# Mutating a nanobody against a Shewanella STAS domain-containing protein

The target was a STAS domain-containing protein from Shewanella: MTDQTIKLDSELTIRNIQPIFARLSELLTHDKLLHIDVSQLSRVDTAGAQLLYLFSQTCNARSLKVEWQGGQPELRSNLKSLGIVIPELQSDTQEKML

The starting nanobody, numbered sequentially along its chain, was: QVQLVESGGGLVQAGGSLRLSCTASGRTFSIYSTAWFRQAPGKEREFLATVFFDDDEAYYMDSVKGRFTISRDKGKNTVYLQMDSLKPEDTAVYYCTAKLKDAPYIRYWGQGTQVTVSS

In silico complex, binder last:
Amino acid sequence: MTDQTIKLDSELTIRNIQPIFARLSELLTHDKLLHIDVSQLSRVDTAGAQLLYLFSQTCNARSLKVEWQGGQPELRSNLKSLGIVIPELQSDTQEKML
Amino acid sequence: QVQLVESGGGLVQAGGSLRLSCTASGRTFSIYSTAWFRQAPGKEREFLATVFFDDDEAYYMDSVKGRFTISRDKGKNTVYLQMDSLKPEDTAVYYCTAKLKDAPYIRYWGQGTQVTVSS
Repeated sequence: MTDQTIKLDSELTIRNIQPIFARLSELLTHDKLLHIDVSQLSRVDTAGAQLLYLFSQTCNARSLKVEWQGGQPELRSNLKSLGIVIPELQSDTQEKML
Repeated sequence: QVQLVESGGGLVQAGGSLRLSCTASGRTFSIYSTAWFRQAPGKEREFLATVFFDDDEAYYMDSVKGRFTISRDKGKNTVYLQMDSLKPEDTAVYYCTAKLKDAPYIRYWGQGTQVTVSS
């Protein structure tokens, strides 16, 4: 585990959001490449979706270099049903592994 | 769509060096970034480093910073990963990946190349 990666579990909700918020805020204080792994994440509530959105917008506004990994169809569907768009996670086509 | 082919893997002694190549074909003008991942047996895939094509700047995770270097040959649609000071824990299948400007949320993967570092 490095100070550049956050790997989320299957859910990001109001019940578990505070330590994740703190971790993301800490990552924003570094000048290193950030790696946000949401490959296991399938379920968010409104709080979780808003946190991911805020993080995405903050990185873009500060021109931070961030690599997003993953984005299951379930996660994208969940975000869509909550009315929240996170550009790094939208896709018409699944990520391919060969 | 873009196709990626890695090459240059092999067996090397600890402390040695190896250069991996990743040649892209297809919609190569649309590539936004390439990134290297690796996966050791029994472990999850590990993100290593990225180069962004708009400014040609490469960025590294701390686990490989100072030992691994990304470079590109723009004329050949090829990205290189120079790996120096190799350790047995660097043993893995290494994957080249790419994201395109018009679909940055889709990651295209190569088939991988095996790197084995003996002690």

All structures and binding changes were computed, with variants judged by a prediction model's interface score rather than by experiment.

## T50->R + I106->W

This variant was far inferior to the starting design by the score. In CDR2, T50 had grazed target L33 and E67, while I106 in CDR3 had rested against target T93. With two much bulkier side chains, the nanobody could not be placed reliably. Crowding was a plausible cause, at either site.

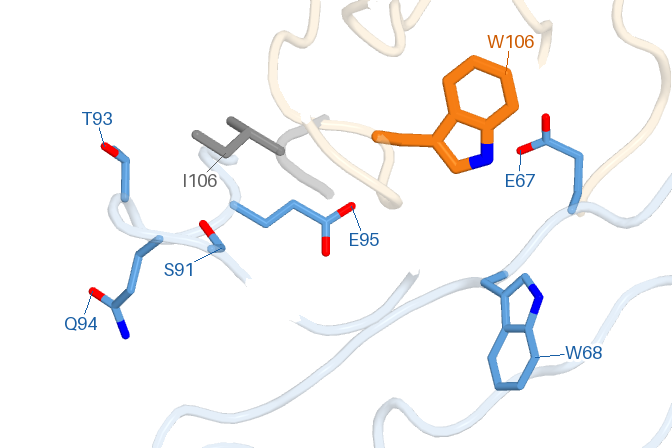
I106->W on the earlier pose, near target E67, W68 and T93, with the old side chain gray, the new one orange and target residues blue. In every panel, a dashed line is a polar contact in that particular model; a bond that most other predictions lack is treated as absent in the text.

## T50->I + I106->F

Hydrophobic replacements at the same positions were also predicted to impair binding severely, and gave no dependable complex. Isoleucine removed the threonine hydroxyl near target E67, and phenylalanine brought a rigid ring toward target T93. The charge of the previous arginine was therefore unlikely to be the whole problem.

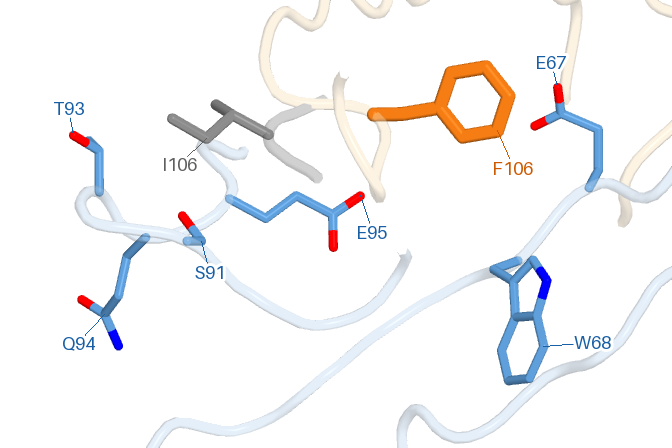
I106->F on the earlier pose, near target W68, T93 and Q94.

## Y59->D + Y105->M

These mutations were expected to hurt badly. Y59 in CDR2 had lain against target L33 and K65, and Y105 in CDR3 against target P87 and E88. Without the two rings, no trustworthy pose emerged. Aspartate might have paired with the lysine, but offered little to the leucine.

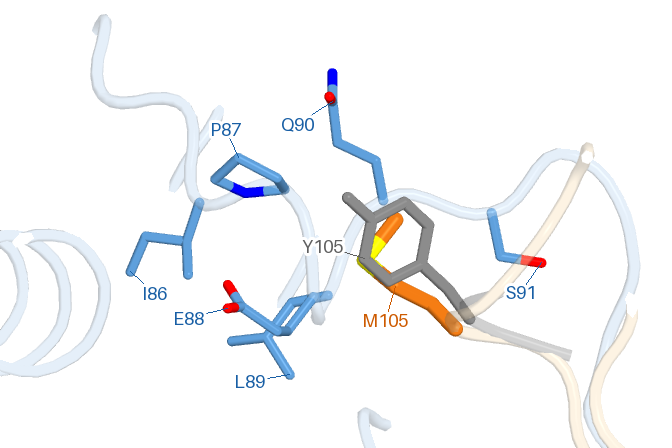
Y105->M on the earlier pose, beside target P87 and E88.

## D54->S + D55->E

This CDR2 pair was predicted to improve binding, and the variant became the reference. D54 had only brushed target K65, and S54 made no lasting contact. E55 kept the salt bridge that D55 had formed with that lysine. Longer reach or less crowding of negative charge may have helped, though the contacts did not show which.

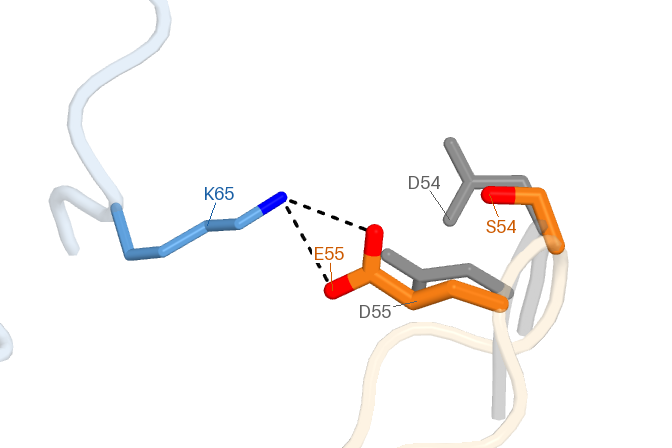
D54->S and D55->E beside target K65.

## T50->V + Y105->K

The variant was expected to be a weaker binder than the reference. V50 retained the contact with target L33 and also lay against E67, to which it could offer no hydrogen bond. Position 105 moved from target E88, Q90 and S91 to N60 and P87.

The nanobody shifted, gaining salt bridges from its R45 to target D92 and its E57 to target K65. However, its E44 lost the bridge to target K7, and its Y60 and M61 let go of target Q4. Those framework losses may have outweighed the gains.

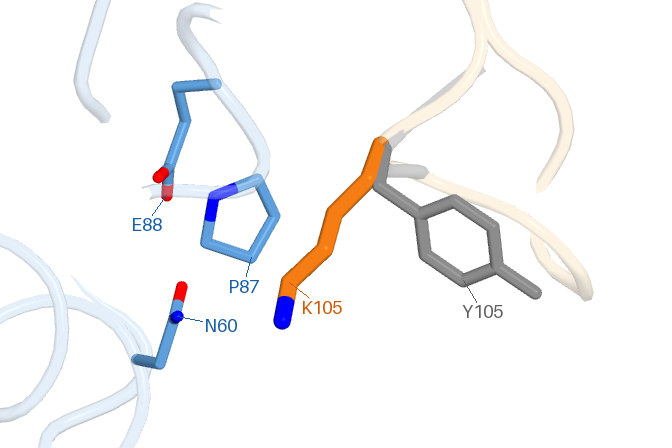
Y105->K near target N60, P87 and E88, with the old binder laid onto the new pose.

## F52->W + Y108->A

By the score, this variant was far inferior, and its placement was uncertain. F52 in CDR2 had leaned on target K65, whereas Y108 in CDR3 had scarcely reached target Q94. The indole may have been too large, or removing the tyrosine may have unsettled CDR3.

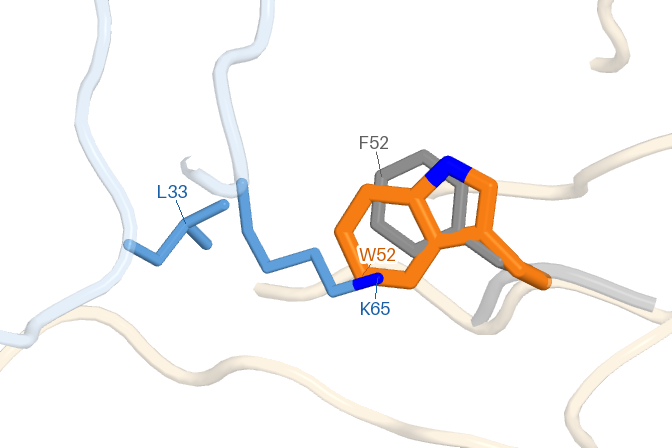
F52->W on the earlier pose, beside target L33 and K65.

## Y59->W + I106->L

Together these were expected to help, and both entered the reference. W59 covered target L33 and K65 as tyrosine had, with a broader ring suited to leucine and the aliphatic stem of lysine. I106 had skimmed target S91, D92 and Q94, while L106 had no regular partner. The pose moved, bringing binder E57 into a salt bridge with target K65 and taking binder Y105 off target E88. Neither mutation could be credited alone.

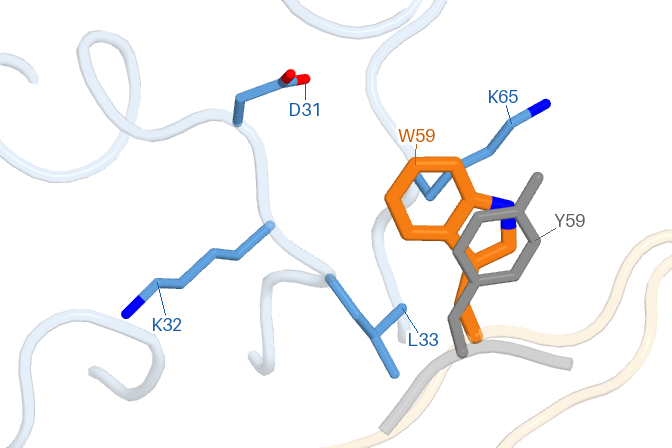
Y59->W among target D31, K32, L33 and K65.

## F52->I + Y105->R

A large loss of binding was predicted for this pair. In the reference, F52 sat against target K65 and Y105 against target L89 and Q90. The variant swapped both flat rings for a branched chain and a charged one, and yielded no credible pose from which to assign blame.

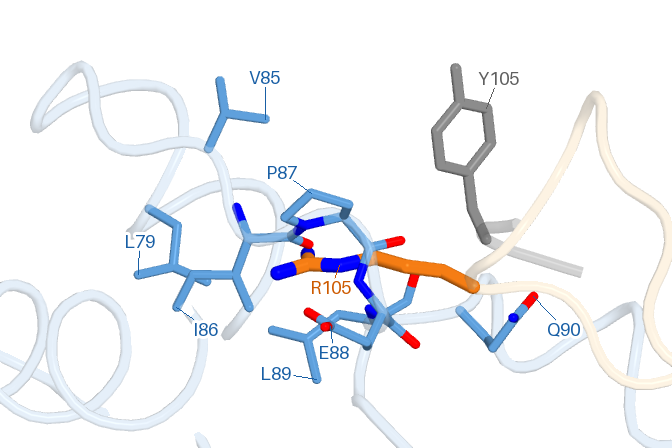
Y105->R on the earlier pose, near target E88, L89 and Q90.

## F52->L + L106->N

This variant was expected to be a much weaker binder, again without a reliable complex. Because L106 had no persistent target contact, suspicion fell on losing the ring against target K65, although asparagine could have altered the CDR3 loop.

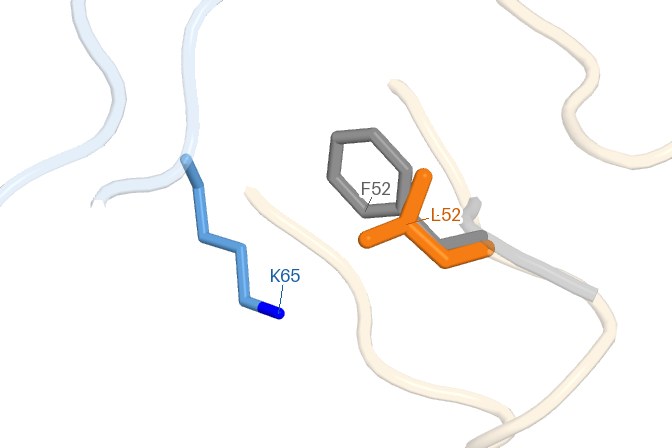
F52->L on the earlier pose, beside target K65.

## T50->V + Y105->W

The combination was far inferior by the score and could not be positioned with confidence. T50 had touched target L33, and Y105 target L89 and Q90. Valine is about the size of threonine, so its second poor showing hinted that the hydroxyl mattered, but position 105 had changed both times.

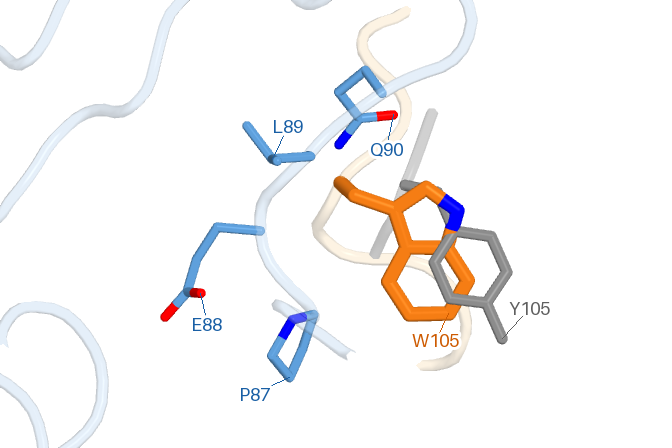
Y105->W on the earlier pose, near target P87, E88, L89 and Q90.

## F52->S + L106->A

Shrinking these side chains was predicted to impair binding greatly, and no convincing pose remained. Serine could hardly replace the surface that F52 had offered target K65, while alanine trimmed a residue with no stable contact. This again suggested a need for a ring at 52.

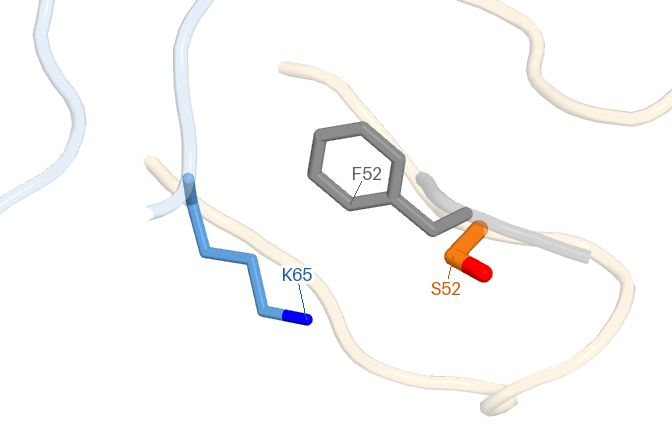
F52->S on the earlier pose, beside target K65.

## F52->Y + Y105->R

This variant was predicted to improve binding greatly and became the reference. Y52 kept the contact with target K65, added L33 and hydrogen-bonded to E67. R105 left tyrosine's site at target L89 and Q90 to hydrogen-bond with S56 and Q57, lie against N60, P87 and E88, and form a salt bridge with E88. Arginine's long stem and multiple donors suited this largely polar patch.

As the nanobody shifted, its F47 gained packing and a backbone hydrogen bond with target Q69, which its F37 released. Binder E44 traded target K7 for S39, and binder W59 left target K65. The same R105 had fared very poorly alongside I52, so tyrosine at 52 made the difference between those variants, perhaps by anchoring the new pose.

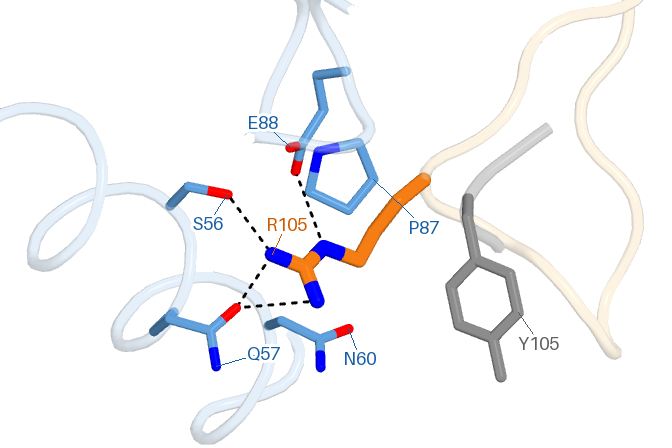
Y105->R among target S56, Q57, N60, P87 and E88, with the old binder laid onto the new pose.

## Y32->R + E55->D

These mutations were expected to hurt considerably. Y32 in CDR1 had just reached target K65, whereas R32 hydrogen-bonded to the backbone of target S63. D55 preserved the bridge to K65. The pose shifted: binder W59 exchanged target K32 for H35, binder E44 left target S39, and binder F47 left target L33. A positive charge near K65 may have been unwelcome.

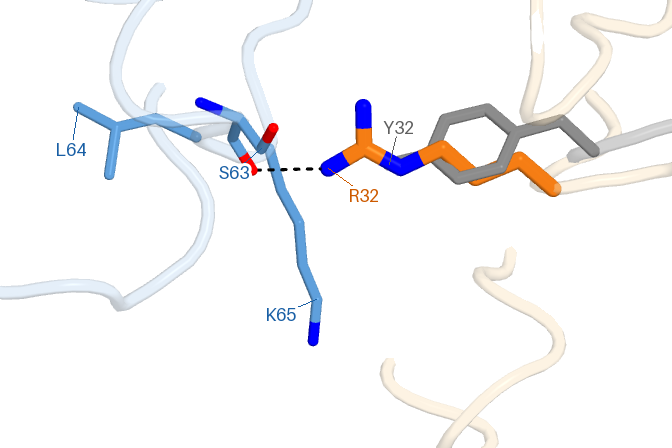
Y32->R beside target S63, L64 and K65.

## E57->T + Y108->L

Much weaker binding was predicted here. Threonine, short and neutral, gave up the salt bridge from E57 to target K65, while L108 exchanged a faint contact with target Q94 for packing on M97. Binder F47 also lost target Q69, and binder M61 and D62 lost target M1. The new hydrophobic contact apparently could not compensate.

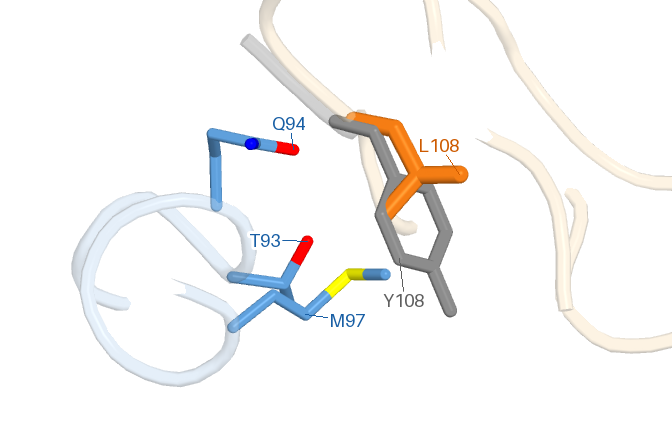
Y108->L near target T93, Q94 and M97.

## E55->D + Y108->R

By the score this variant was essentially unchanged, so the reference stayed. D55 still paired with target K65, and R108 found no consistent partner in place of the marginal contact with target Q94. Binder L106 gained target P87, while binder F47 lost target L33 and binder M61 lost target M1. Tolerance of D55 and of losing Y108 pointed toward R32 and T57 as the likelier culprits in the previous two variants.

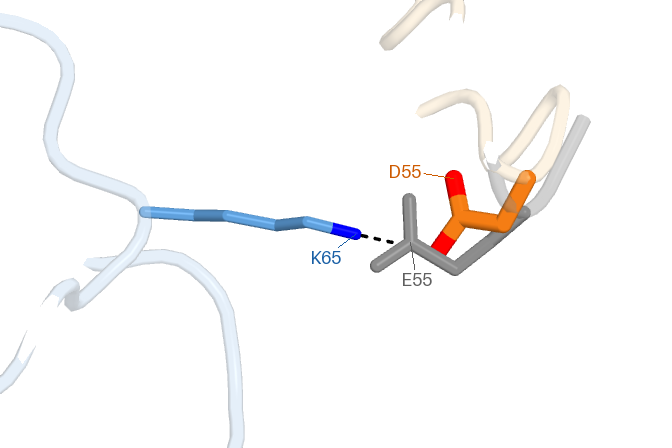
E55->D beside target K65.

## R105->N + L106->A

This pair was expected to hurt severely, and left no dependable pose. Asparagine lacked the reach and charge with which R105 had spanned target S56, Q57 and E88. L106 had only grazed target P87 and Q94, making the lost arginine the more likely cause.

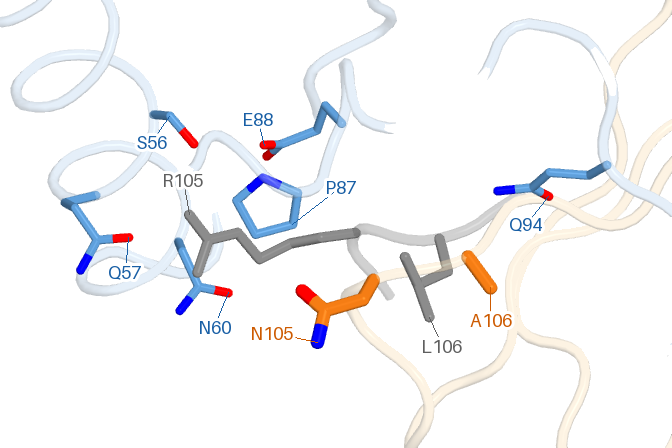
R105->N and L106->A on the earlier pose, near target S56, Q57, E88 and Q94.

## The final design

The best design was the F52->Y + Y105->R variant, which also carried D54->S + D55->E and Y59->W + I106->L. It had a confidently modelled interface and was predicted to bind far better than the start.

Its sequence was: QVQLVESGGGLVQAGGSLRLSCTASGRTFSIYSTAWFRQAPGKEREFLATVYFSEDEAWYMDSVKGRFTISRDKGKNTVYLQMDSLKPEDTAVYYCTAKLKDAPRLRYWGQGTQVTVSS

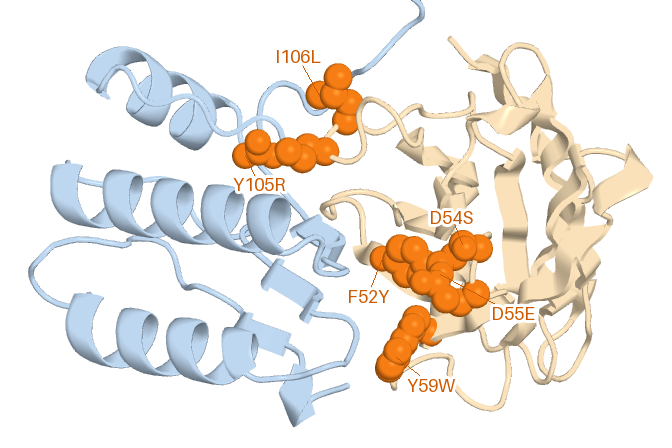
The final complex, with the target pale blue, the binder pale orange and side chains that differ from the start as orange spheres.

## What the predictions favored

The interface centered on the target stretch from K65 to Q69. Target K65 favored acidic partners: glutamate at binder 57 and either acid at 55. Target E67 took hydrogen bonds from binder T50 and Y52 and salt bridges from binder K99 and R107. Aromatic binder residues F47, Y52 and W59 covered target L33, while binder M61 and D62 held the target's N-terminus. At binder 105, arginine paired with Y52 engaged target S56, Q57 and E88.

The predictions disfavored variants with a non-aromatic residue or tryptophan at binder 52, a replacement for T50, arginine at 32, or loss of the charge at 57 or of the established R105. Large rings at 106 were also suspect. Since every mutation came in a pair, these remained inferences about individual positions.